Student: The target is Holliday junction resolvase RuvC from endosymbiont GvMRE of Glomus versiforme: MPNKFLSIDPSGSGTTGCVFYDEKKKVYQFFNFTNKNWQEHFSFLSQLCQEKKINVLIYENTNFIYGRQFAGSVSLLKLIGGIECLKYACPAIKKVDNILVKQVKDFYKKAVQGTLTIPELERKIGRKGGWFFQGQKINVHELDALLGLNLYLSPPKEKKSKKITL

The starting nanobody, numbered sequentially along its chain, is: QVQLVETGGGLVQAGGSLRLSCAASGNISDYLAVGWYRQAPGKQRELVAAISFTGLTKYADSVQGRFTISRDNAKNAVYLQMNSLTPEDTAVYFCNASNSFSDEPDEDRSYWGQGTQVTVSS

The two are predicted to dock like this:
Amino acid sequence: MPNKFLSIDPSGSGTTGCVFYDEKKKVYQFFNFTNKNWQEHFSFLSQLCQEKKINVLIYENTNFIYGRQFAGSVSLLKLIGGIECLKYACPAIKKVDNILVKQVKDFYKKAVQGTLTIPELERKIGRKGGWFFQGQKINVHELDALLGLNLYLSPPKEKKSKKITL
Amino acid sequence: QVQLVETGGGLVQAGGSLRLSCAASGNISDYLAVGWYRQAPGKQRELVAAISFTGLTKYADSVQGRFTISRDNAKNAVYLQMNSLTPEDTAVYFCNASNSFSDEPDEDRSYWGQGTQVTVSS
């Protein structure tokens, strides 16, 4: 059964970017939301998941929890905890999963270098330049959400040559 | 696509009130935000007020405390109550629907009504 995906680039106190993907219809919709309070970001995401009947929820996760904690990081951690719990509040959600920040950054570098092609994603250079998907300009937060979605659907691991096993 | 139709504009004396209405052909809950922008002659279009699908509101500094945005999901409509009007409020007012609720809204990624004229005489 085809799924409805929501991929999230979360922010606890800045701009959260999202991409919705309807796998059956092959339709993408982008969203961005800015607020200083992480609870408003959670409220926005909860409503979006319910309205779009999301089946698979994906978010960009961070590795900053190596014994260090910053004020902005606390708001993001609280929001991530809320996102993980959305499967208990939104009946259509079958799975909540994540992609690490490093994976998204590495993917972004390949896209900038032109060594990665995502269908219908283009980079235009110049004063009116930026990233465009299906002819529509998208911001960096929405781009990160799109990159996370593509990583989830097509993991970056190369095909391995078969190893001779003794 | 959503089609948006504004009503309630007109001529009003300074200090008076108007209520703008925006009727939508599509479900306004499908959009993260709905709101009102205005454009005076020779000026750029500016945000007046926006309300998210969760009920969070924001207002331009120049209208804070005088204008109130609301939405009625059952009637699929958005309203702007404008009180204590001044001649500086004279503009064409546009209804807007968007999947952006940010400090720097992208007008090109929005759906717009045709606009309704509000004229405030001294």

All structures and binding changes here are computed predictions, not measurements.

I'm deciding whether to order the L56S variant. Does it bind better or worse than its parent, the starting design?

Tutor: Much worse; predicted binding drops sharply. L56, in the binder's CDR2, rests against target F33 and E40. Serine is small and polar, so it probably cannot supply that nonpolar packing, and the variant has no reliably predicted pose.

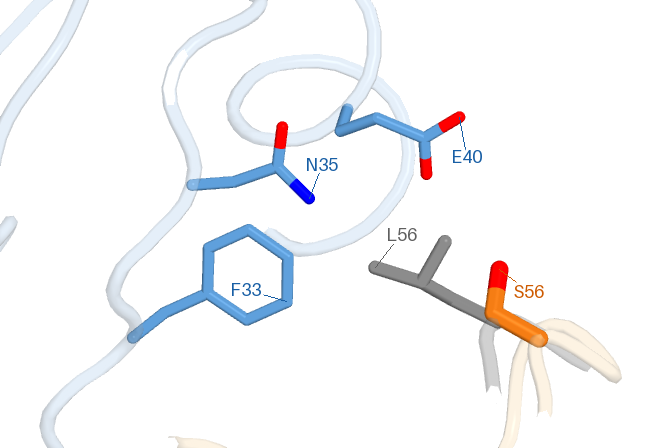
L56S near target F33, N35 and E40, with the old side chain gray, the new one orange and target residues blue. Dashes in these pictures mark polar contacts in a single prediction; the text follows the consensus of the predictions, so the two can differ.

Student: Is it fair to say that S102L outperforms the parent?

Tutor: No, it is predicted to underperform badly. S102 in CDR3 only grazes target N32 and T34, yet with leucine the binder's placement becomes uncertain. The extra bulk may disturb the loop, though such light contacts don't settle the cause.

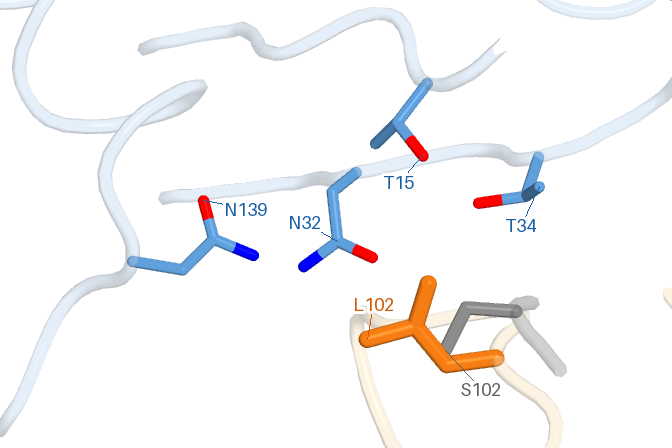
S102L with target T15, N32, T34 and N139.

Student: What does L32F do to binding?

Tutor: It greatly weakens predicted binding. The binder's L32, in CDR1, nestles against target F33 and F44, whereas the variant finds no convincing fit. Phenylalanine is also hydrophobic, so its larger, rigid shape is the likely problem.

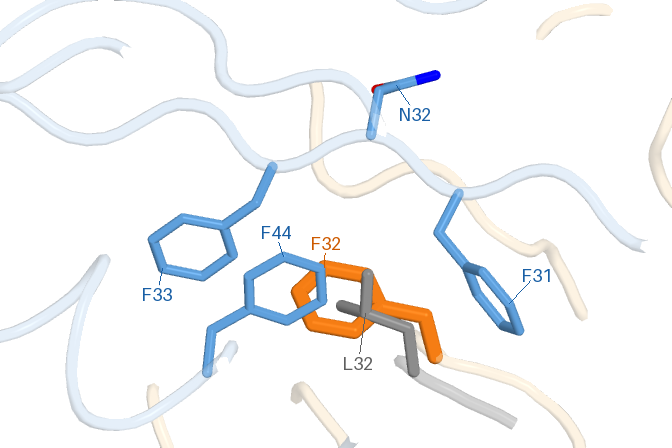
L32F with target F31, N32, F33 and F44.

Student: If we make F101L, do we lose affinity?

Tutor: Yes, predicted affinity falls steeply. F101 in CDR3 forms backbone hydrogen bonds with target N32 and T34 and lies against F33. Leucine could make the same backbone bonds, yet no dependable pose emerges, suggesting that the ring helps seat the loop along this target strand.

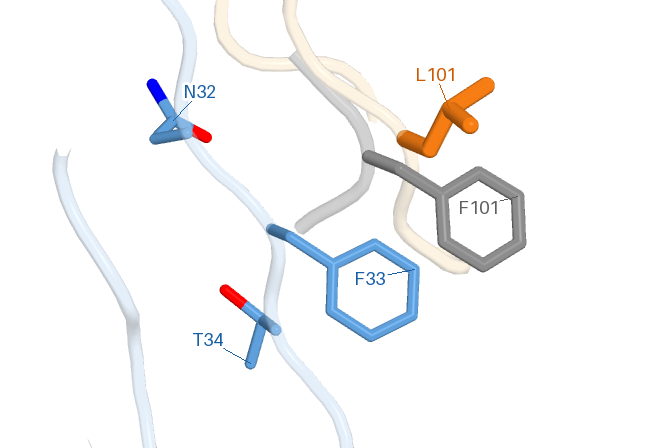
F101L with target N32, F33 and T34.

Student: Is the interaction likely to be reinforced by F53L?

Tutor: No, it is predicted to be undermined. F53 in CDR2 covers F44, Q47 and L48 on a target helix. Leucine meets Q47 and E51 instead, giving up the hydrophobic partners. That apparently outweighs a new hydrogen bond from binder R109 to the backbone of target K137.

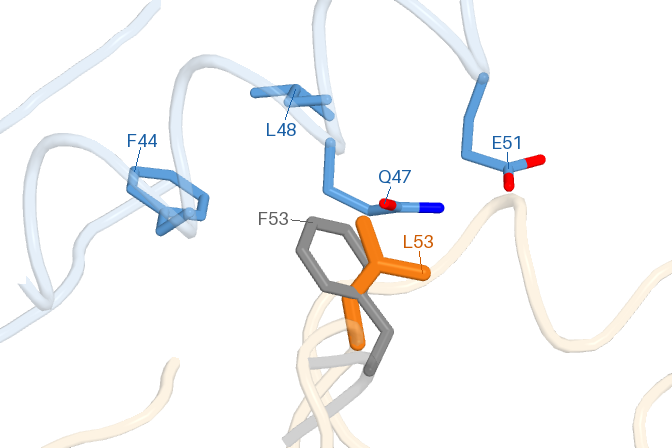
F53L with target F44, Q47, L48 and E51.

Student: Would S52A bind better or worse than the parent?

Tutor: Better; predicted binding improves, and this variant becomes the parent. Neither residue at this CDR2 position holds a lasting target contact, but neighboring F53 gains a backbone hydrogen bond to target Q47. Removing the hydroxyl may let the loop settle more favorably.

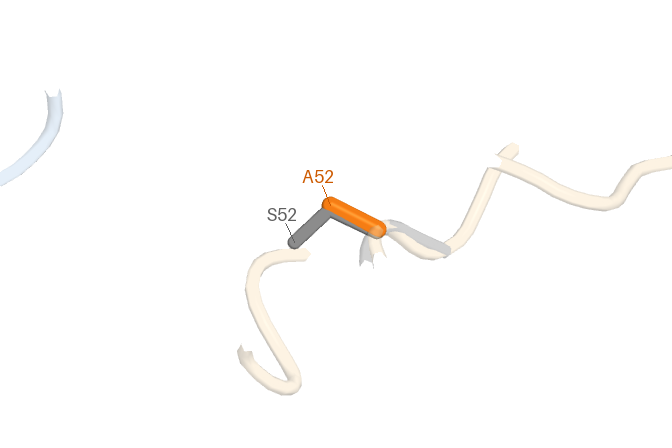
S52A, with no target residue near enough to draw.

Student: With A52 in place, does L56S outperform the parent?

Tutor: No, it again falls far short in the predictions. The parent's L56 still leans on target F33 and E40, and with serine the binder cannot be placed reliably. A52 doesn't appear to make that packing dispensable.

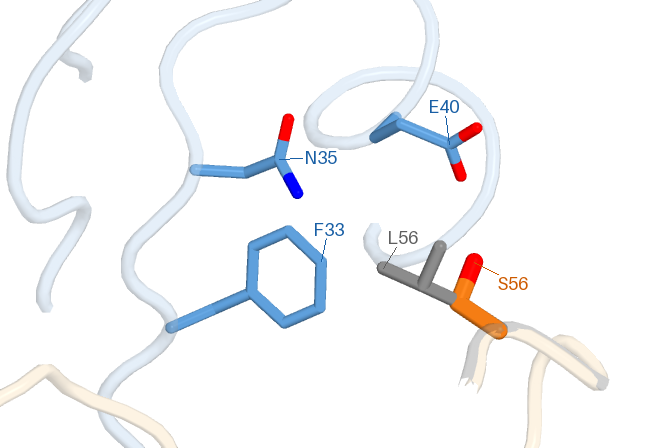
L56S laid onto the earlier design's pose, with target F33, N35 and E40.

Student: What effect does N99M have?

Tutor: It weakens modelled binding severely. N99 in CDR3 sits against target F31 and pairs backbone to backbone with target N32. Methionine keeps both interactions, but binder L32 loses its packing with target F33. The longer side chain may shift how the binder sits.

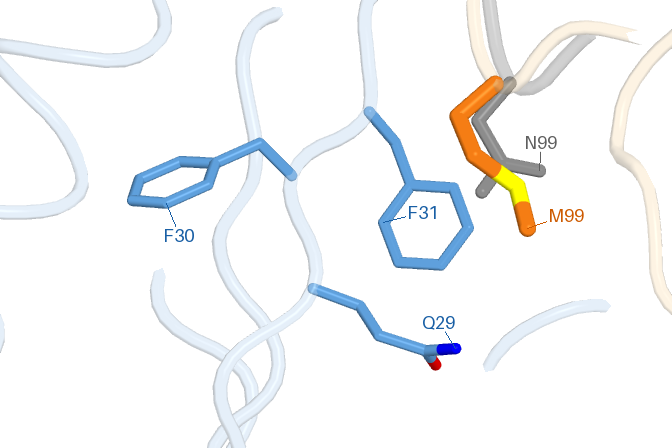
N99M with target Q29, F30 and F31.

Student: Does N99K cost us affinity?

Tutor: Yes, computed affinity falls a long way. Lysine preserves the contacts with target F31 and N32 and also reaches Q29, while binder T54 parts from target S43. As with methionine, a long side chain here may unsettle packing elsewhere, so an added contact need not be a gain.

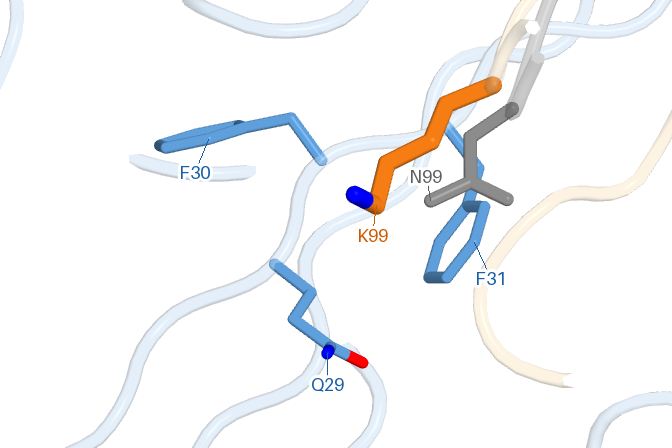
N99K with target Q29, F30 and F31.

Student: Is S110G likely to reinforce the interaction?

Tutor: Yes, it is predicted to, and it joins S52A in the parent. This CDR3 position has no persistent target contact before or after. Binder L32 actually loses packing with target F31, and binder R109 with target Q136, so the contacts don't explain the gain. Glycine might permit a more comfortable backbone conformation.

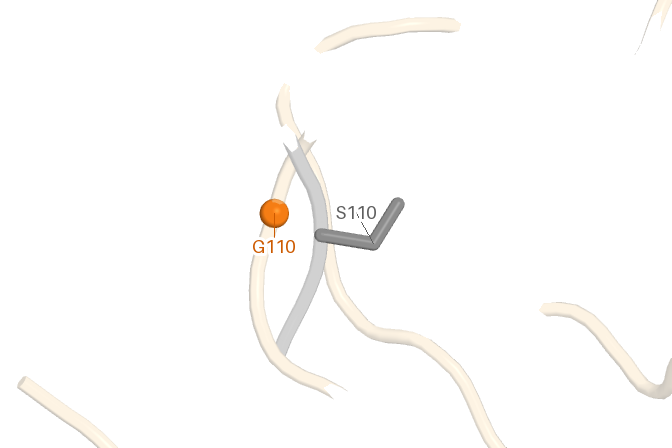
S110G, with no target residue near enough to draw.

Student: If I order N99G, should I expect better or worse binding than this parent's?

Tutor: Worse; expected binding drops. Glycine keeps the backbone bond to target N32 but has no side chain to lay against F31, and binder T54 loses target S43. Binder L32 regains target F31, while target K137 gains a salt bridge with binder D106 and a hydrogen bond from binder R109 to its backbone. These additions apparently don't compensate.

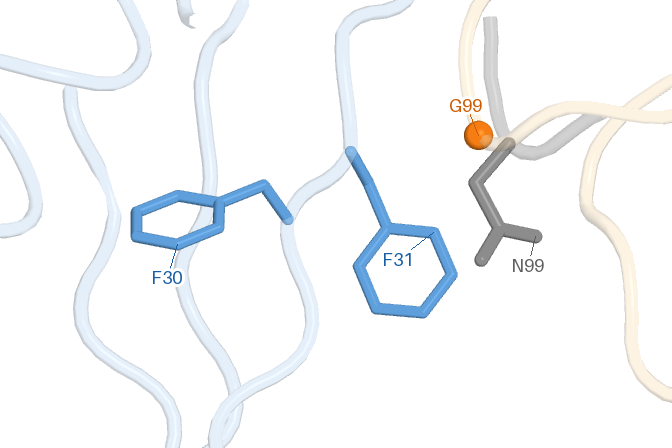
N99G with target F30 and F31.

Student: Would you say F53L outperforms the parent now that it carries A52 and G110?

Tutor: No, here it is predicted to underperform by a wide margin. Leucine still rests on target Q47, but loses F44, L48 and the backbone hydrogen bond to Q47. That bond arrived with S52A, which may be why the same replacement now costs more.

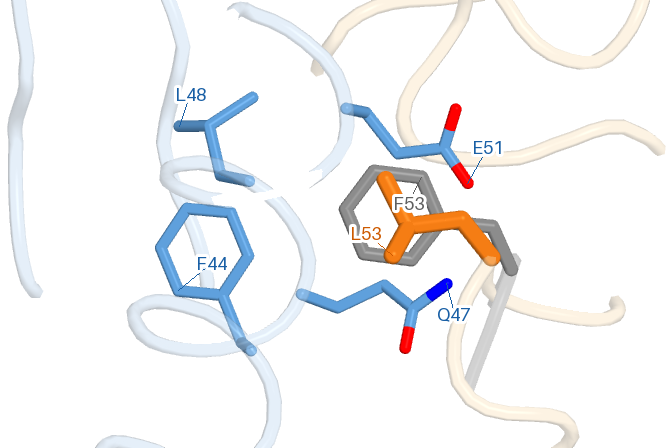
F53L with target F44, Q47, L48 and E51.

Student: What does D103H do to binding?

Tutor: It weakens predicted binding. Aspartate and histidine alike only brush target T34 from CDR3, so the contacts offer no explanation. An effect on the loop's charge or shape is possible.

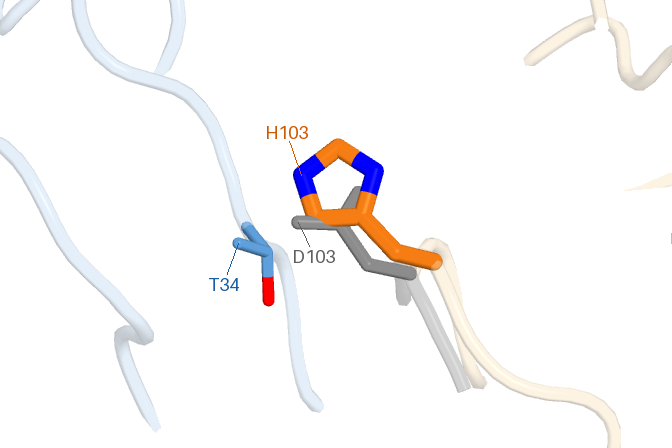
D103H with target T34.

Student: If we make F53P, do we lose affinity?

Tutor: Yes, modelled affinity falls heavily. Proline hardly reaches target Q47, losing the hydrogen bond there and the packing with F44 and L48. Binder T54 also comes away from target S43 and Q47. Besides removing the aromatic ring, proline restricts the backbone and may distort CDR2.

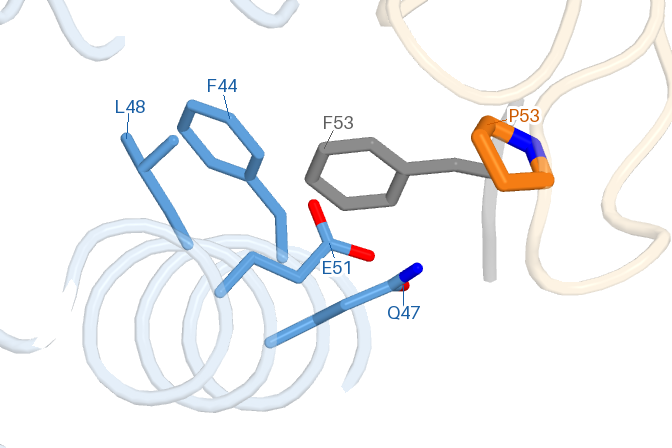
F53P with target F44, Q47, L48 and E51.

Student: Is the interaction likely to be reinforced by L56F?

Tutor: No, the prediction is that it is strongly undermined. Phenylalanine stays against target E40 but trades F33 for the polar N35. Since serine also fares poorly, this position seems to need a nonpolar side chain shaped to fit against F33.

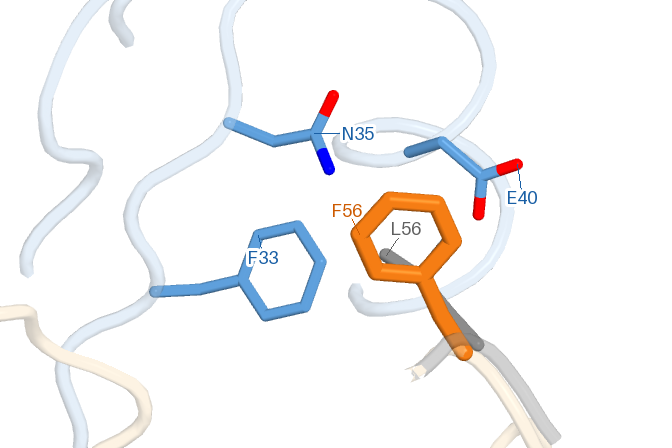
L56F with target F33, N35 and E40.

Student: Does the R109S variant bind better or worse than the parent?

Tutor: Worse; computed binding drops. R109 in CDR3 forms a salt bridge with target E142 and a hydrogen bond to the backbone of target F30. Serine maintains no contact, presumably because it lacks arginine's reach and positive charge.

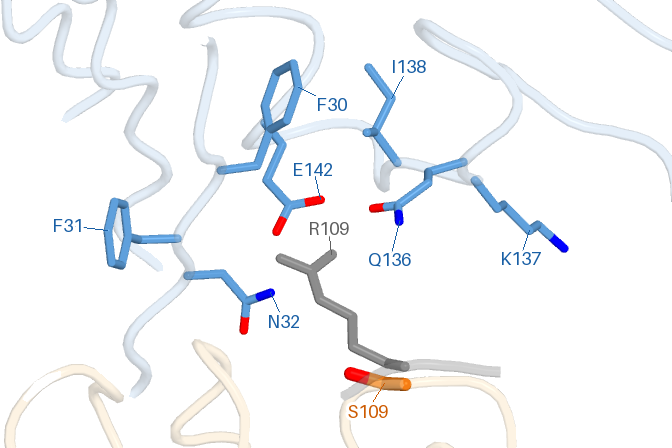
R109S with target residues including F30, Q136, K137 and E142.

Student: Which design comes out best overall?

Tutor: The one carrying S52A and S110G. It has a confidently modelled interface and is predicted to bind far better than the start: QVQLVETGGGLVQAGGSLRLSCAASGNISDYLAVGWYRQAPGKQRELVAAIAFTGLTKYADSVQGRFTISRDNAKNAVYLQMNSLTPEDTAVYFCNASNSFSDEPDEDRGYWGQGTQVTVSS

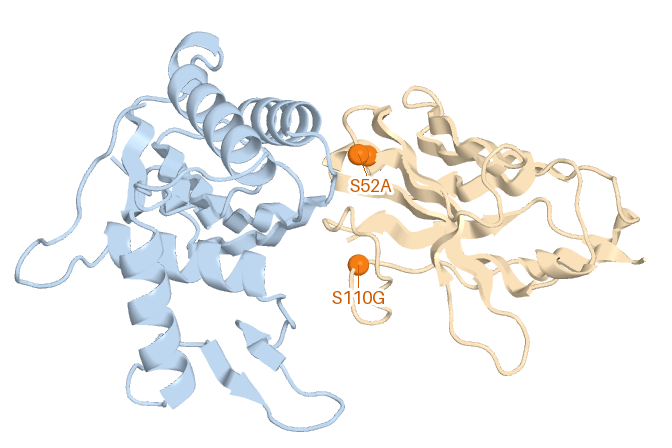
The final complex, with the target pale blue, the binder pale orange and the S52A and S110G replacements as orange spheres.

Student: So what does this target want from a binder?

Tutor: The predictions favor closely fitted hydrophobic side chains over target F33, F44 and L48: leucines at binder positions 32 and 56, and phenylalanines at 53 and 101. Binder T54 adds packing on the target helix at S43 and Q47.

They also favor a CDR3 that pairs its backbone with target N32 and T34, with a compact asparagine at 99 against target F31 and S100 hydrogen bonding to target N32. A long, positive arginine at 109 reaches target E142. Away from direct contact, alanine at 52 and glycine at 110 are preferred, perhaps because they help position the loops.

In the binder, the predictions argue against rings at 32 or 56, serine at 56 or 109, giving up the rings at 53 or 101, and lengthening or removing the side chain at 99. Even at the lightly contacting positions 102 and 103, they favor keeping serine and aspartate over the bulkier leucine and histidine.